# Fitting a minibinder to a phage tail assembly protein

How should a small protein cover a surface that mixes oily side chains, polar amides and an acidic group? Burying hydrocarbon is generally favorable, but a polar group pulled out of water usually needs a new partner. This site, formed by helices and a short loop on a phage tail assembly protein from Comamonadaceae, poses that problem.

Target: MSVKGITITGTLKQGVEVAGVLHRDFEMRLPTLGDNIDAVDQVGGHNGVAVNAALMARQLVRLGTLEPKQITYDLLCSMHPSDYNQLDAASGELEKKRQAAIAAAPNSSASATDSSKPV

Starting binder, 66 residues: SPFVEAYRVFIKQLMELFEEFEEKIKSLGGEDLEDAIKEFEDMLKIIVKGFPRNMELLILLQRAQQ

Predicted starting complex, target first:
């Protein structure tokens, strides 16, 4: 399995209400360097909570039936803290999935036997 | 420096959280107090996890500019 297309899905405990509709189901993708740069450009680099919220807004490819442009930094800042922590935990699980996919992938050298890399 | 500024923001966020929590619980008991504690724990987790990630991100961005 390649690293491309790795996502994680879940269902928020509280959910976010937009225009009378409750949105709970989410799908989150891996962040890129570009996502990190864009997050810092949006909110500045000095507030770790704000940067992480801006970053996760870019990682959410789906939240309920919202259009992608509705999944914004402001929307994430409006979330119940328990839901935010649920998304944050999902981002950690995504990183574990990325590392596992890399460890299972063949390569052009003996690096496939590098047991020092965490899985 | 961006690292010092990030630290100042982190400390401010902690101070505000503790002050708000202390004030909030003055008039609470029972289930309302338990709910406030759970919310405090969630907020604390958000702030505390945010700072080391912010430091790692700032290091990453500094290296990418070199």
């Amino acid at each position: 399995m390649s690293v491309k297309g790795i996502t994680i899905t879940g269902t928020l405990k509280q959910g976010v209400e937009v225009a009378g509709v409750l949105h709970r189901d989410f799908e989150m993708r891996l962040p890129t360097l570009g996502d990190n740069i864009d997050a810092v450009d949006q909110v500045g680099g000095h507030n770790g909570v704000a940067v992480n919220a801006a970053l996760m807004a870019r990682q959410l490819v789906r939240l309920g039936t919202l259009e992608p442009k509705q999944i914004t930094y402001d929307l994430l800042c409006s979330m119940h803290p328990s839901d935010y922590n649920q998304l944050d935990a999902a981002s950690g699980e995504l990183e574990k999935k990325r590392q596992a996919a890399i460890a299972a992938a063949p390569n052009s050298s003996a690096s496939a036997t590098d047991s020092s890399k965490p899985v | 420096s961006p690292f010092v500024e990030a630290y100042r923001v982190f400390i401010k966020q902690l101070m505000e959280l503790f002050e708000e929590f202390e004030e909030k619980i003055k008039s609470l008991g029972g289930e309302d107090l338990e709910d406030a504690i759970k919310e405090f724990e969630d907020m604390l987790k958000i702030i505390v996890k945010g700072f080391p990630r912010n430091m790692e991100l700032l290091i990453l961005l500094q290296r990418a500019q070199q």

All structures and binding effects here are computed and would need checking by experiment. Each step changes the parent, the best design so far.

## 1. What does p.Ile46Gln do?

Prediction: It scores far below the parent. In binder helix 2, Ile46 nestles against target Val49, Pro81, Tyr84 and Asn85. With glutamine, the binder cannot be placed reliably, perhaps because an amide suits this largely nonpolar patch poorly.

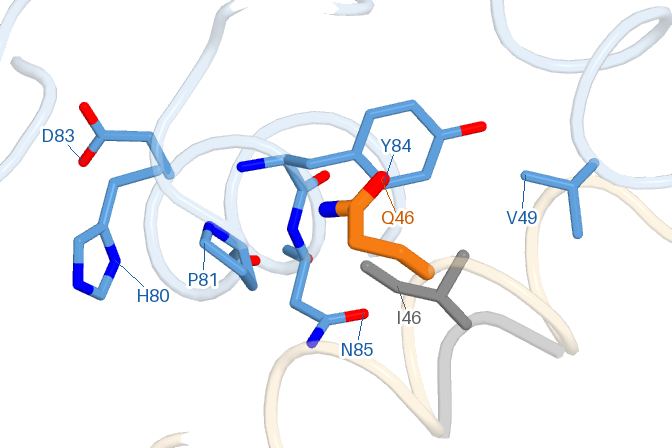
Binder p.Ile46Gln overlaid on the parent's pose, old side chain gray and new orange, with target residues including Val49, Pro81 and Tyr84 in blue. Dashes in these pictures mark polar contacts in a single prediction; some don't hold up in repeat predictions, and the text doesn't count them.

## 2. How does p.Glu5Pro/p.Ala6Leu/p.Asp42Asn fare?

Prediction: The trio is predicted to be very damaging. The parent's Glu5 and Ala6, in helix 1, touch target His46, while its Asp42 meets target Pro81, Ser82 and Asn85. No dependable arrangement emerges afterward. Proline may disturb the helix, but no single change can be blamed.

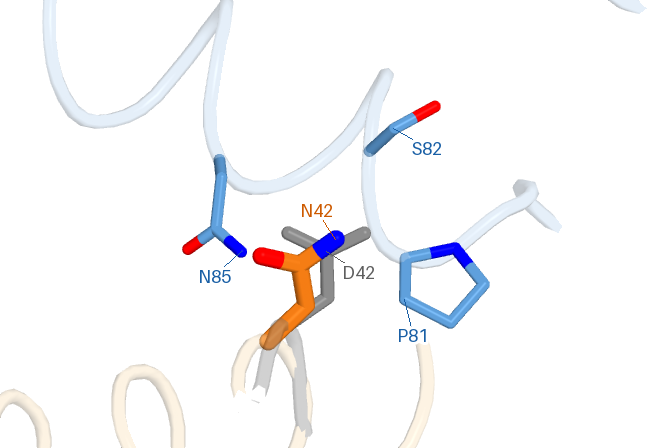
Binder p.Asp42Asn overlaid on the parent's pose, near target Pro81, Ser82 and Asn85.

## 3. What about p.Asn54Glu?

Prediction: This lands far below the parent. Binder Asn54, in helix 2, hydrogen-bonds to the backbone of target Gly45 and Gly48. Glutamate bonds to the target backbone at His46, Asn47 and Gly48, but that may not repay the cost of partly burying a charge.

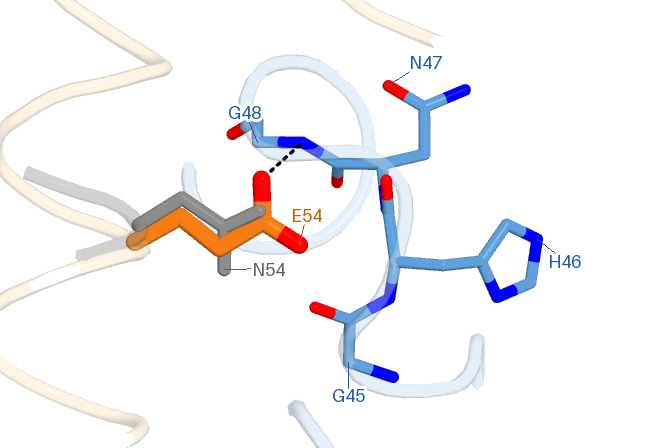
Binder p.Asn54Glu beside target Gly45, His46, Asn47 and Gly48.

## 4. What follows from p.Ile46Val?

Prediction: It is predicted to be harmful. Valine still rests against target Val49, Pro81 and Tyr84, and meets target Asn85 through a backbone hydrogen bond. One carbon smaller, it probably fills the patch less completely.

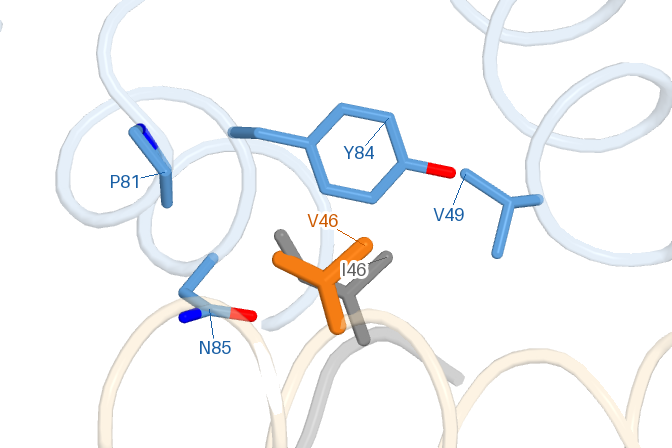
Binder p.Ile46Val among target Val49, Pro81, Tyr84 and Asn85.

## 5. Does p.Met43Arg matter?

Prediction: It is predicted to be tolerated, without gain, so the parent stays. Both helix 2 side chains lean on target Pro81, suggesting that arginine's hydrocarbon stem can stand in for methionine.

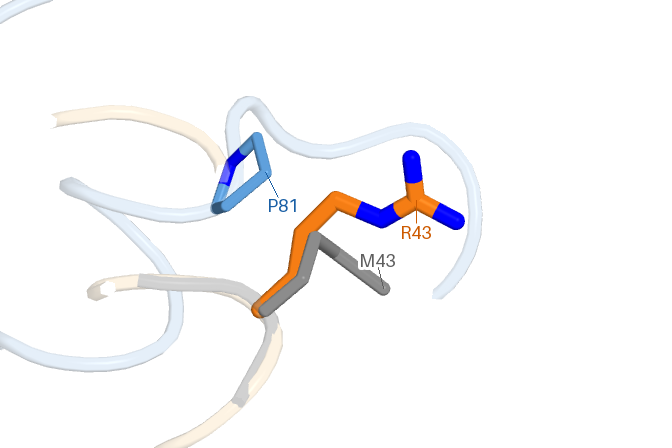
Binder p.Met43Arg next to target Pro81.

## 6. How does p.Leu57Ile/p.Leu61Phe compare?

Prediction: The pair scores below the parent. Late in helix 2, binder Leu57 touches target Asn36, Val40 and Val51; isoleucine retains only Val51. Binder Phe61 keeps leucine's contact with target Val40 and adds Ile37. The lost packing may outweigh the gain, though the effects are not separated.

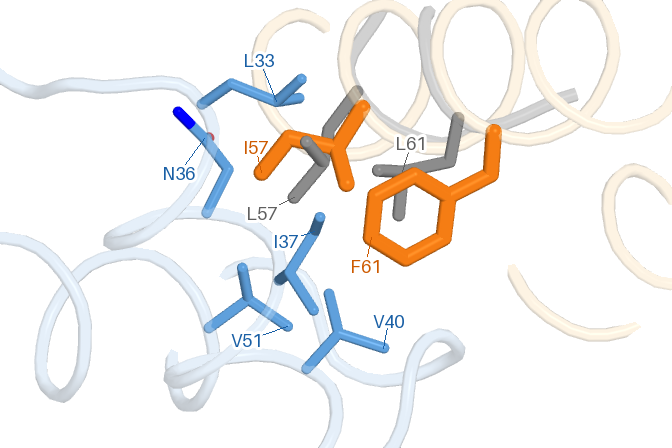
Binder p.Leu57Ile/p.Leu61Phe facing target Asn36, Ile37, Val40 and Val51.

## 7. What does p.Glu39Asp/p.Gln65Ala do?

Prediction: Together they are predicted to be harmful. Neither original helix 2 residue holds a lasting target contact. Binder Asp39 just grazes target His80 and binder Ala65 remains unengaged, so the contacts leave this unexplained.

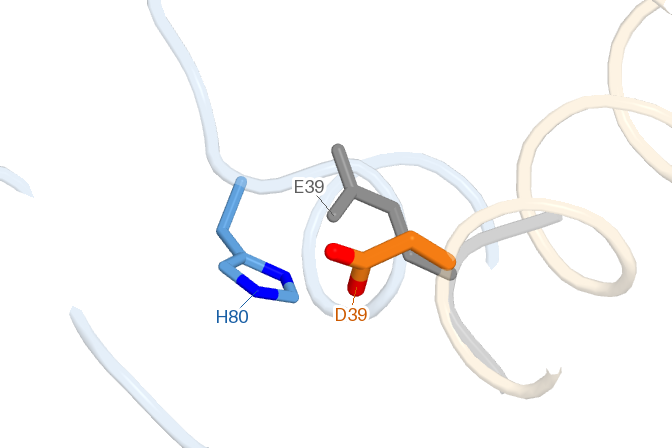
Binder p.Glu39Asp near target His80.

## 8. What about p.Met43Glu/p.Pro52Ile?

Prediction: The pair is predicted to be harmless but no better, and is not kept. Binder Glu43 still touches target Pro81, while binder position 52, also in helix 2, stays unengaged. Binder Arg53 gains a hydrogen bond to target Ser91, possibly offsetting contacts lost at target Val40, Gly45 and Gly48.

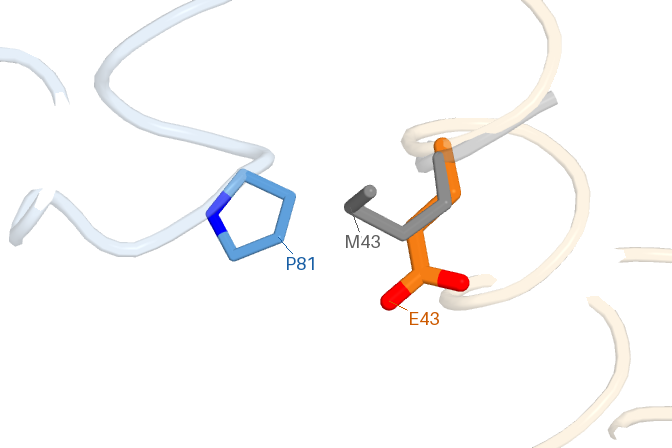
Binder p.Met43Glu next to target Pro81.

## 9. How does p.Glu5Tyr/p.Ile47Lys fare?

Prediction: It falls far below the parent. Beforehand, binder Glu5 touches target His46, and binder Ile47, in helix 2, brushes target Val49. The variant's placement is uncertain. A charge near that valine could be costly, but tyrosine may contribute too.

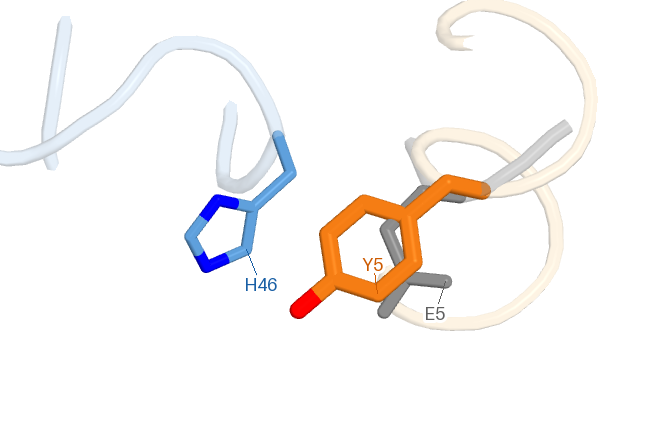
Binder p.Glu5Tyr overlaid on the parent's pose, beside target His46.

## 10. What follows from p.Glu5Gln/p.Val9Leu/p.Arg53Lys?

Prediction: This set is predicted to be very harmful. Binder position 5 loosens from target His46, while position 9 keeps touching target His46 and Asn47. Binder Lys53 preserves arginine's salt bridge to target Asp88 and adds hydrogen bonds to target Asn52 and Ser91. These contacts do not readily explain so large a drop.

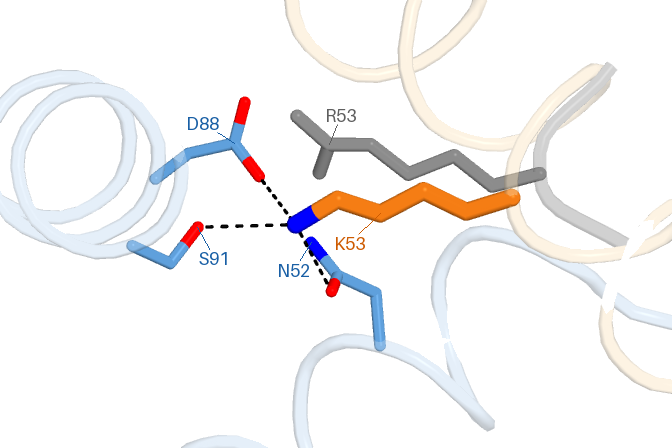
Binder p.Arg53Lys with target Asn52, Asp88 and Ser91.

## 11. What does p.Lys45Thr do?

Prediction: It scores about level with the parent, which stays. Either helix 2 residue lies against target Asn85, so lysine's length and charge appear dispensable.

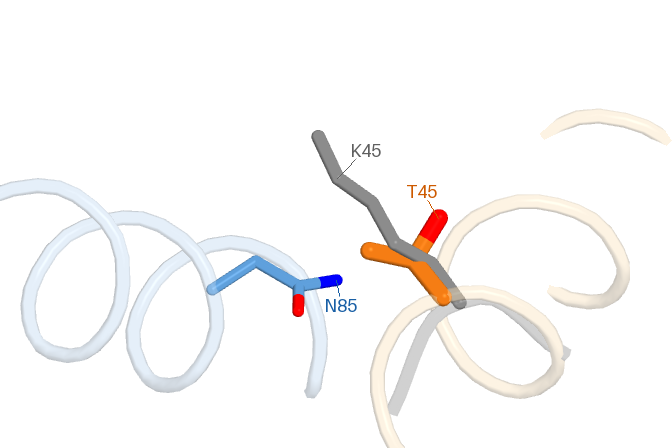
Binder p.Lys45Thr beside target Asn85.

## 12. Does p.Leu60Phe/p.Leu61Arg matter?

Prediction: The pair is predicted to be severely damaging. Binder positions 60 and 61 still meet target Leu33 and Val40, respectively, but binder Asn54 loses its hydrogen bond to target Gly48. Arginine's charge may be unwelcome on this oily surface, or phenylalanine may fit awkwardly.

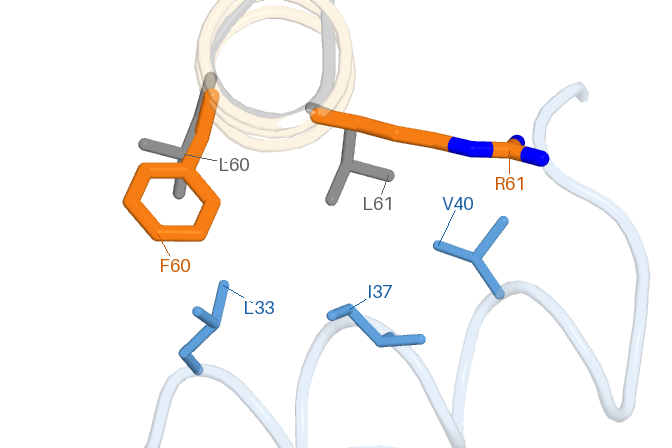
Binder p.Leu60Phe/p.Leu61Arg facing target Leu33, Ile37 and Val40.

## 13. How does p.Leu61Val compare?

Prediction: Valine scores below the parent. It keeps target Val40 and adds Ile37, while binder Leu60 picks up target Asn36. The contacts show no obvious loss; valine's weaker preference for helices is one possible cause.

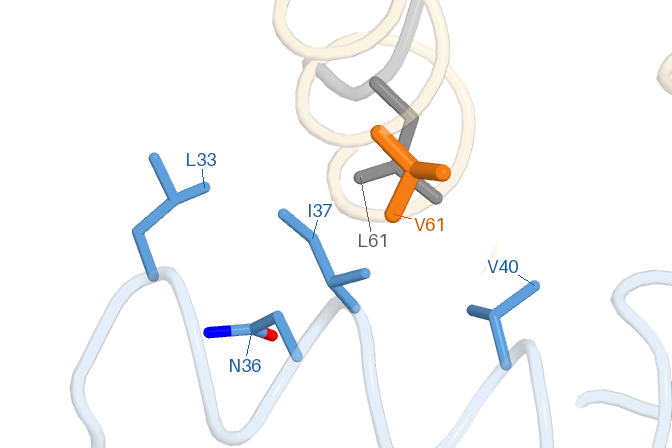
Binder p.Leu61Val near target Leu33, Asn36, Ile37 and Val40.

## 14. What about p.Asn54Leu/p.Leu61Phe/p.Ala64Leu?

Prediction: The trio is predicted to be advantageous and becomes the parent. Binder Leu54 trades hydrogen bonds for packing along target Gly45 through Gly48. Binder Phe61 extends beyond target Val40 to Asn36 and Ile37. Position 64, near the binder's end, has no consistent contact before or after, and binder Leu57 and Leu58 release target Val40 and Gly45, respectively. Broader nonpolar coverage may explain the gain, but the credit belongs to the set.

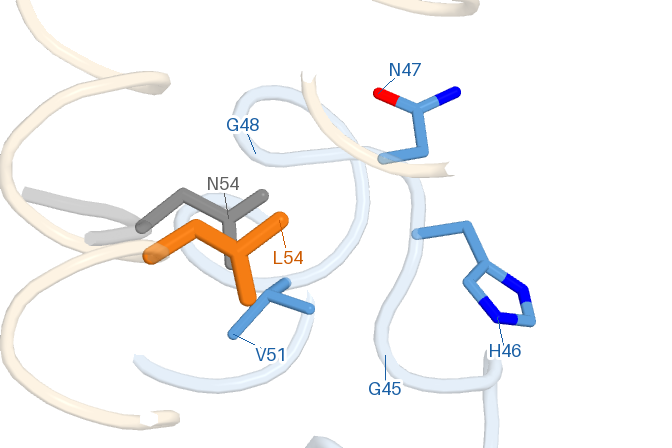
Binder p.Asn54Leu alongside target Gly45 through Gly48 and Val51.

## 15. How does p.Pro52Lys/p.Leu57Ile fare?

Prediction: It scores above the parent, and both changes carry forward. Binder position 52 remains unengaged, and position 57 still touches target Asn36. Binder Arg53 settles against target Asn52 and Leu55, while binder Lys49 exchanges its salt bridge with target Asp88 for packing. Binder Ala6 and Lys45 lose their packing on target His46 and Asn85. Removing a helical proline might help, although its removal in step 8, with different partners, brings no net gain.

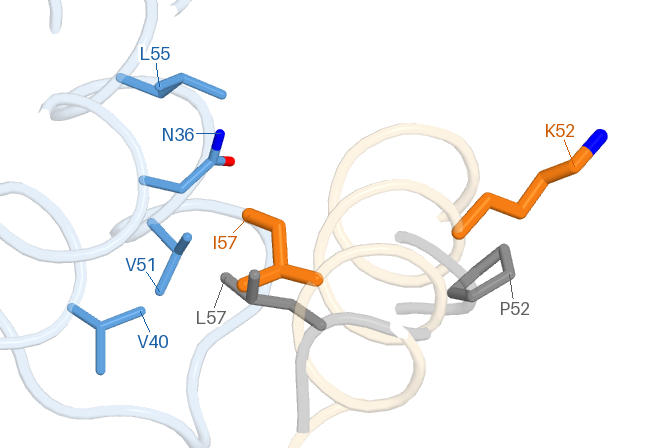
Binder p.Pro52Lys/p.Leu57Ile with target Asn36, Val40, Val51 and Leu55.

## 16. What follows from p.Ala6Val/p.Phe51Tyr/p.Phe61Trp?

Prediction: These are predicted to be strongly harmful. Previously marginal, binder positions 6 and 51 now engage the target, valine at His46 and tyrosine at Asn47 and Gly48. However, binder Trp61 drops target Asn36, and binder Val9, Gln13 and Leu54 all lose target Asn47. The added bulk may disrupt the fit around the loop.

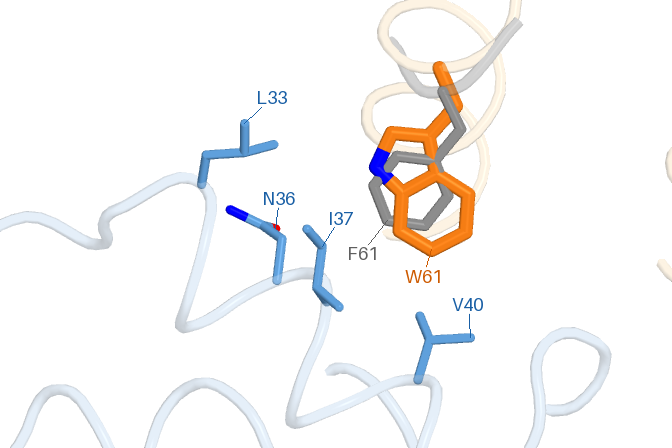
Binder p.Phe61Trp facing target Leu33, Asn36, Ile37 and Val40.

## 17. What does p.Lys49Asn do?

Prediction: It is predicted to be helpful and is kept. In helix 2, the parent's Lys49 only rests against target Asp88. Asparagine keeps that contact and adds a hydrogen bond, though binder Ile47 slips off target Val49. The shorter amide may be better positioned to meet the carboxylate.

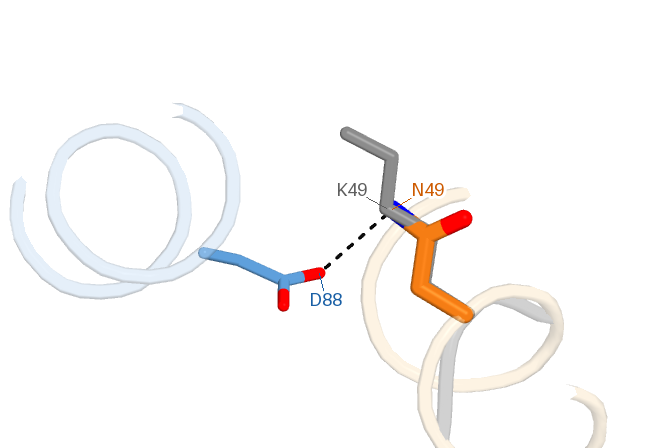
Binder p.Lys49Asn beside target Asp88.

## What this target wants

The best design, from step 17, scores far above the start and has a confidently predicted interface. It carries p.Lys49Asn/p.Pro52Lys/p.Asn54Leu/p.Leu57Ile/p.Leu61Phe/p.Ala64Leu.

Final binder: SPFVEAYRVFIKQLMELFEEFEEKIKSLGGEDLEDAIKEFEDMLKIIVNGFKRLMEILILFQRLQQ

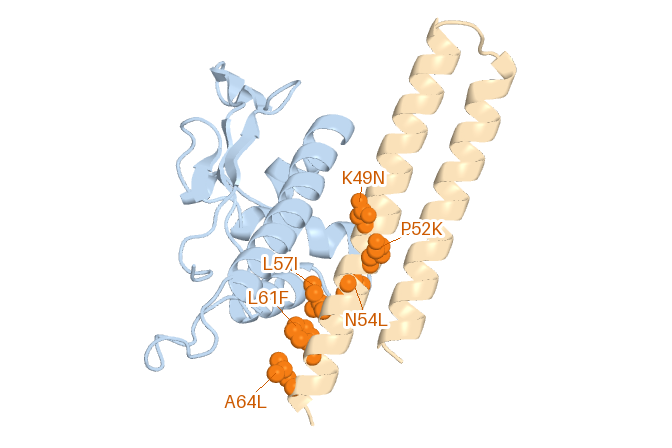
The final complex, target pale blue and binder pale orange, with side chains that differ from the start as orange spheres.

The predictions favor a nonpolar face on binder helix 2. Its Ile46 covers target Val49, Pro81 and Tyr84, and its Leu54 lies along target Gly45 through Gly48. Binder Ile57, Phe61 and Leu64 together cover target Leu33, Asn36, Ile37 and Val40. Context matters: binder Ile57 and Phe61 score poorly as a pair in the starting design, yet both belong to the best one.

Polar partners complete the modelled interface, with binder Gln13 hydrogen-bonding to target Asn47, binder Asn49 to target Asp88, and binder Asp42 making a backbone hydrogen bond with target Asn85. Binder Glu5 and Val9 sit against target His46, while binder positions 43 and 45 tolerate different charges.

On the binder, the predictions argue against a smaller or polar residue at 46, glutamate at 54 and valine at 61. More tentatively, since these come with other changes, they discourage positive charge at 47 or 61 and extra bulk at 6 and 51, beside the target's loop.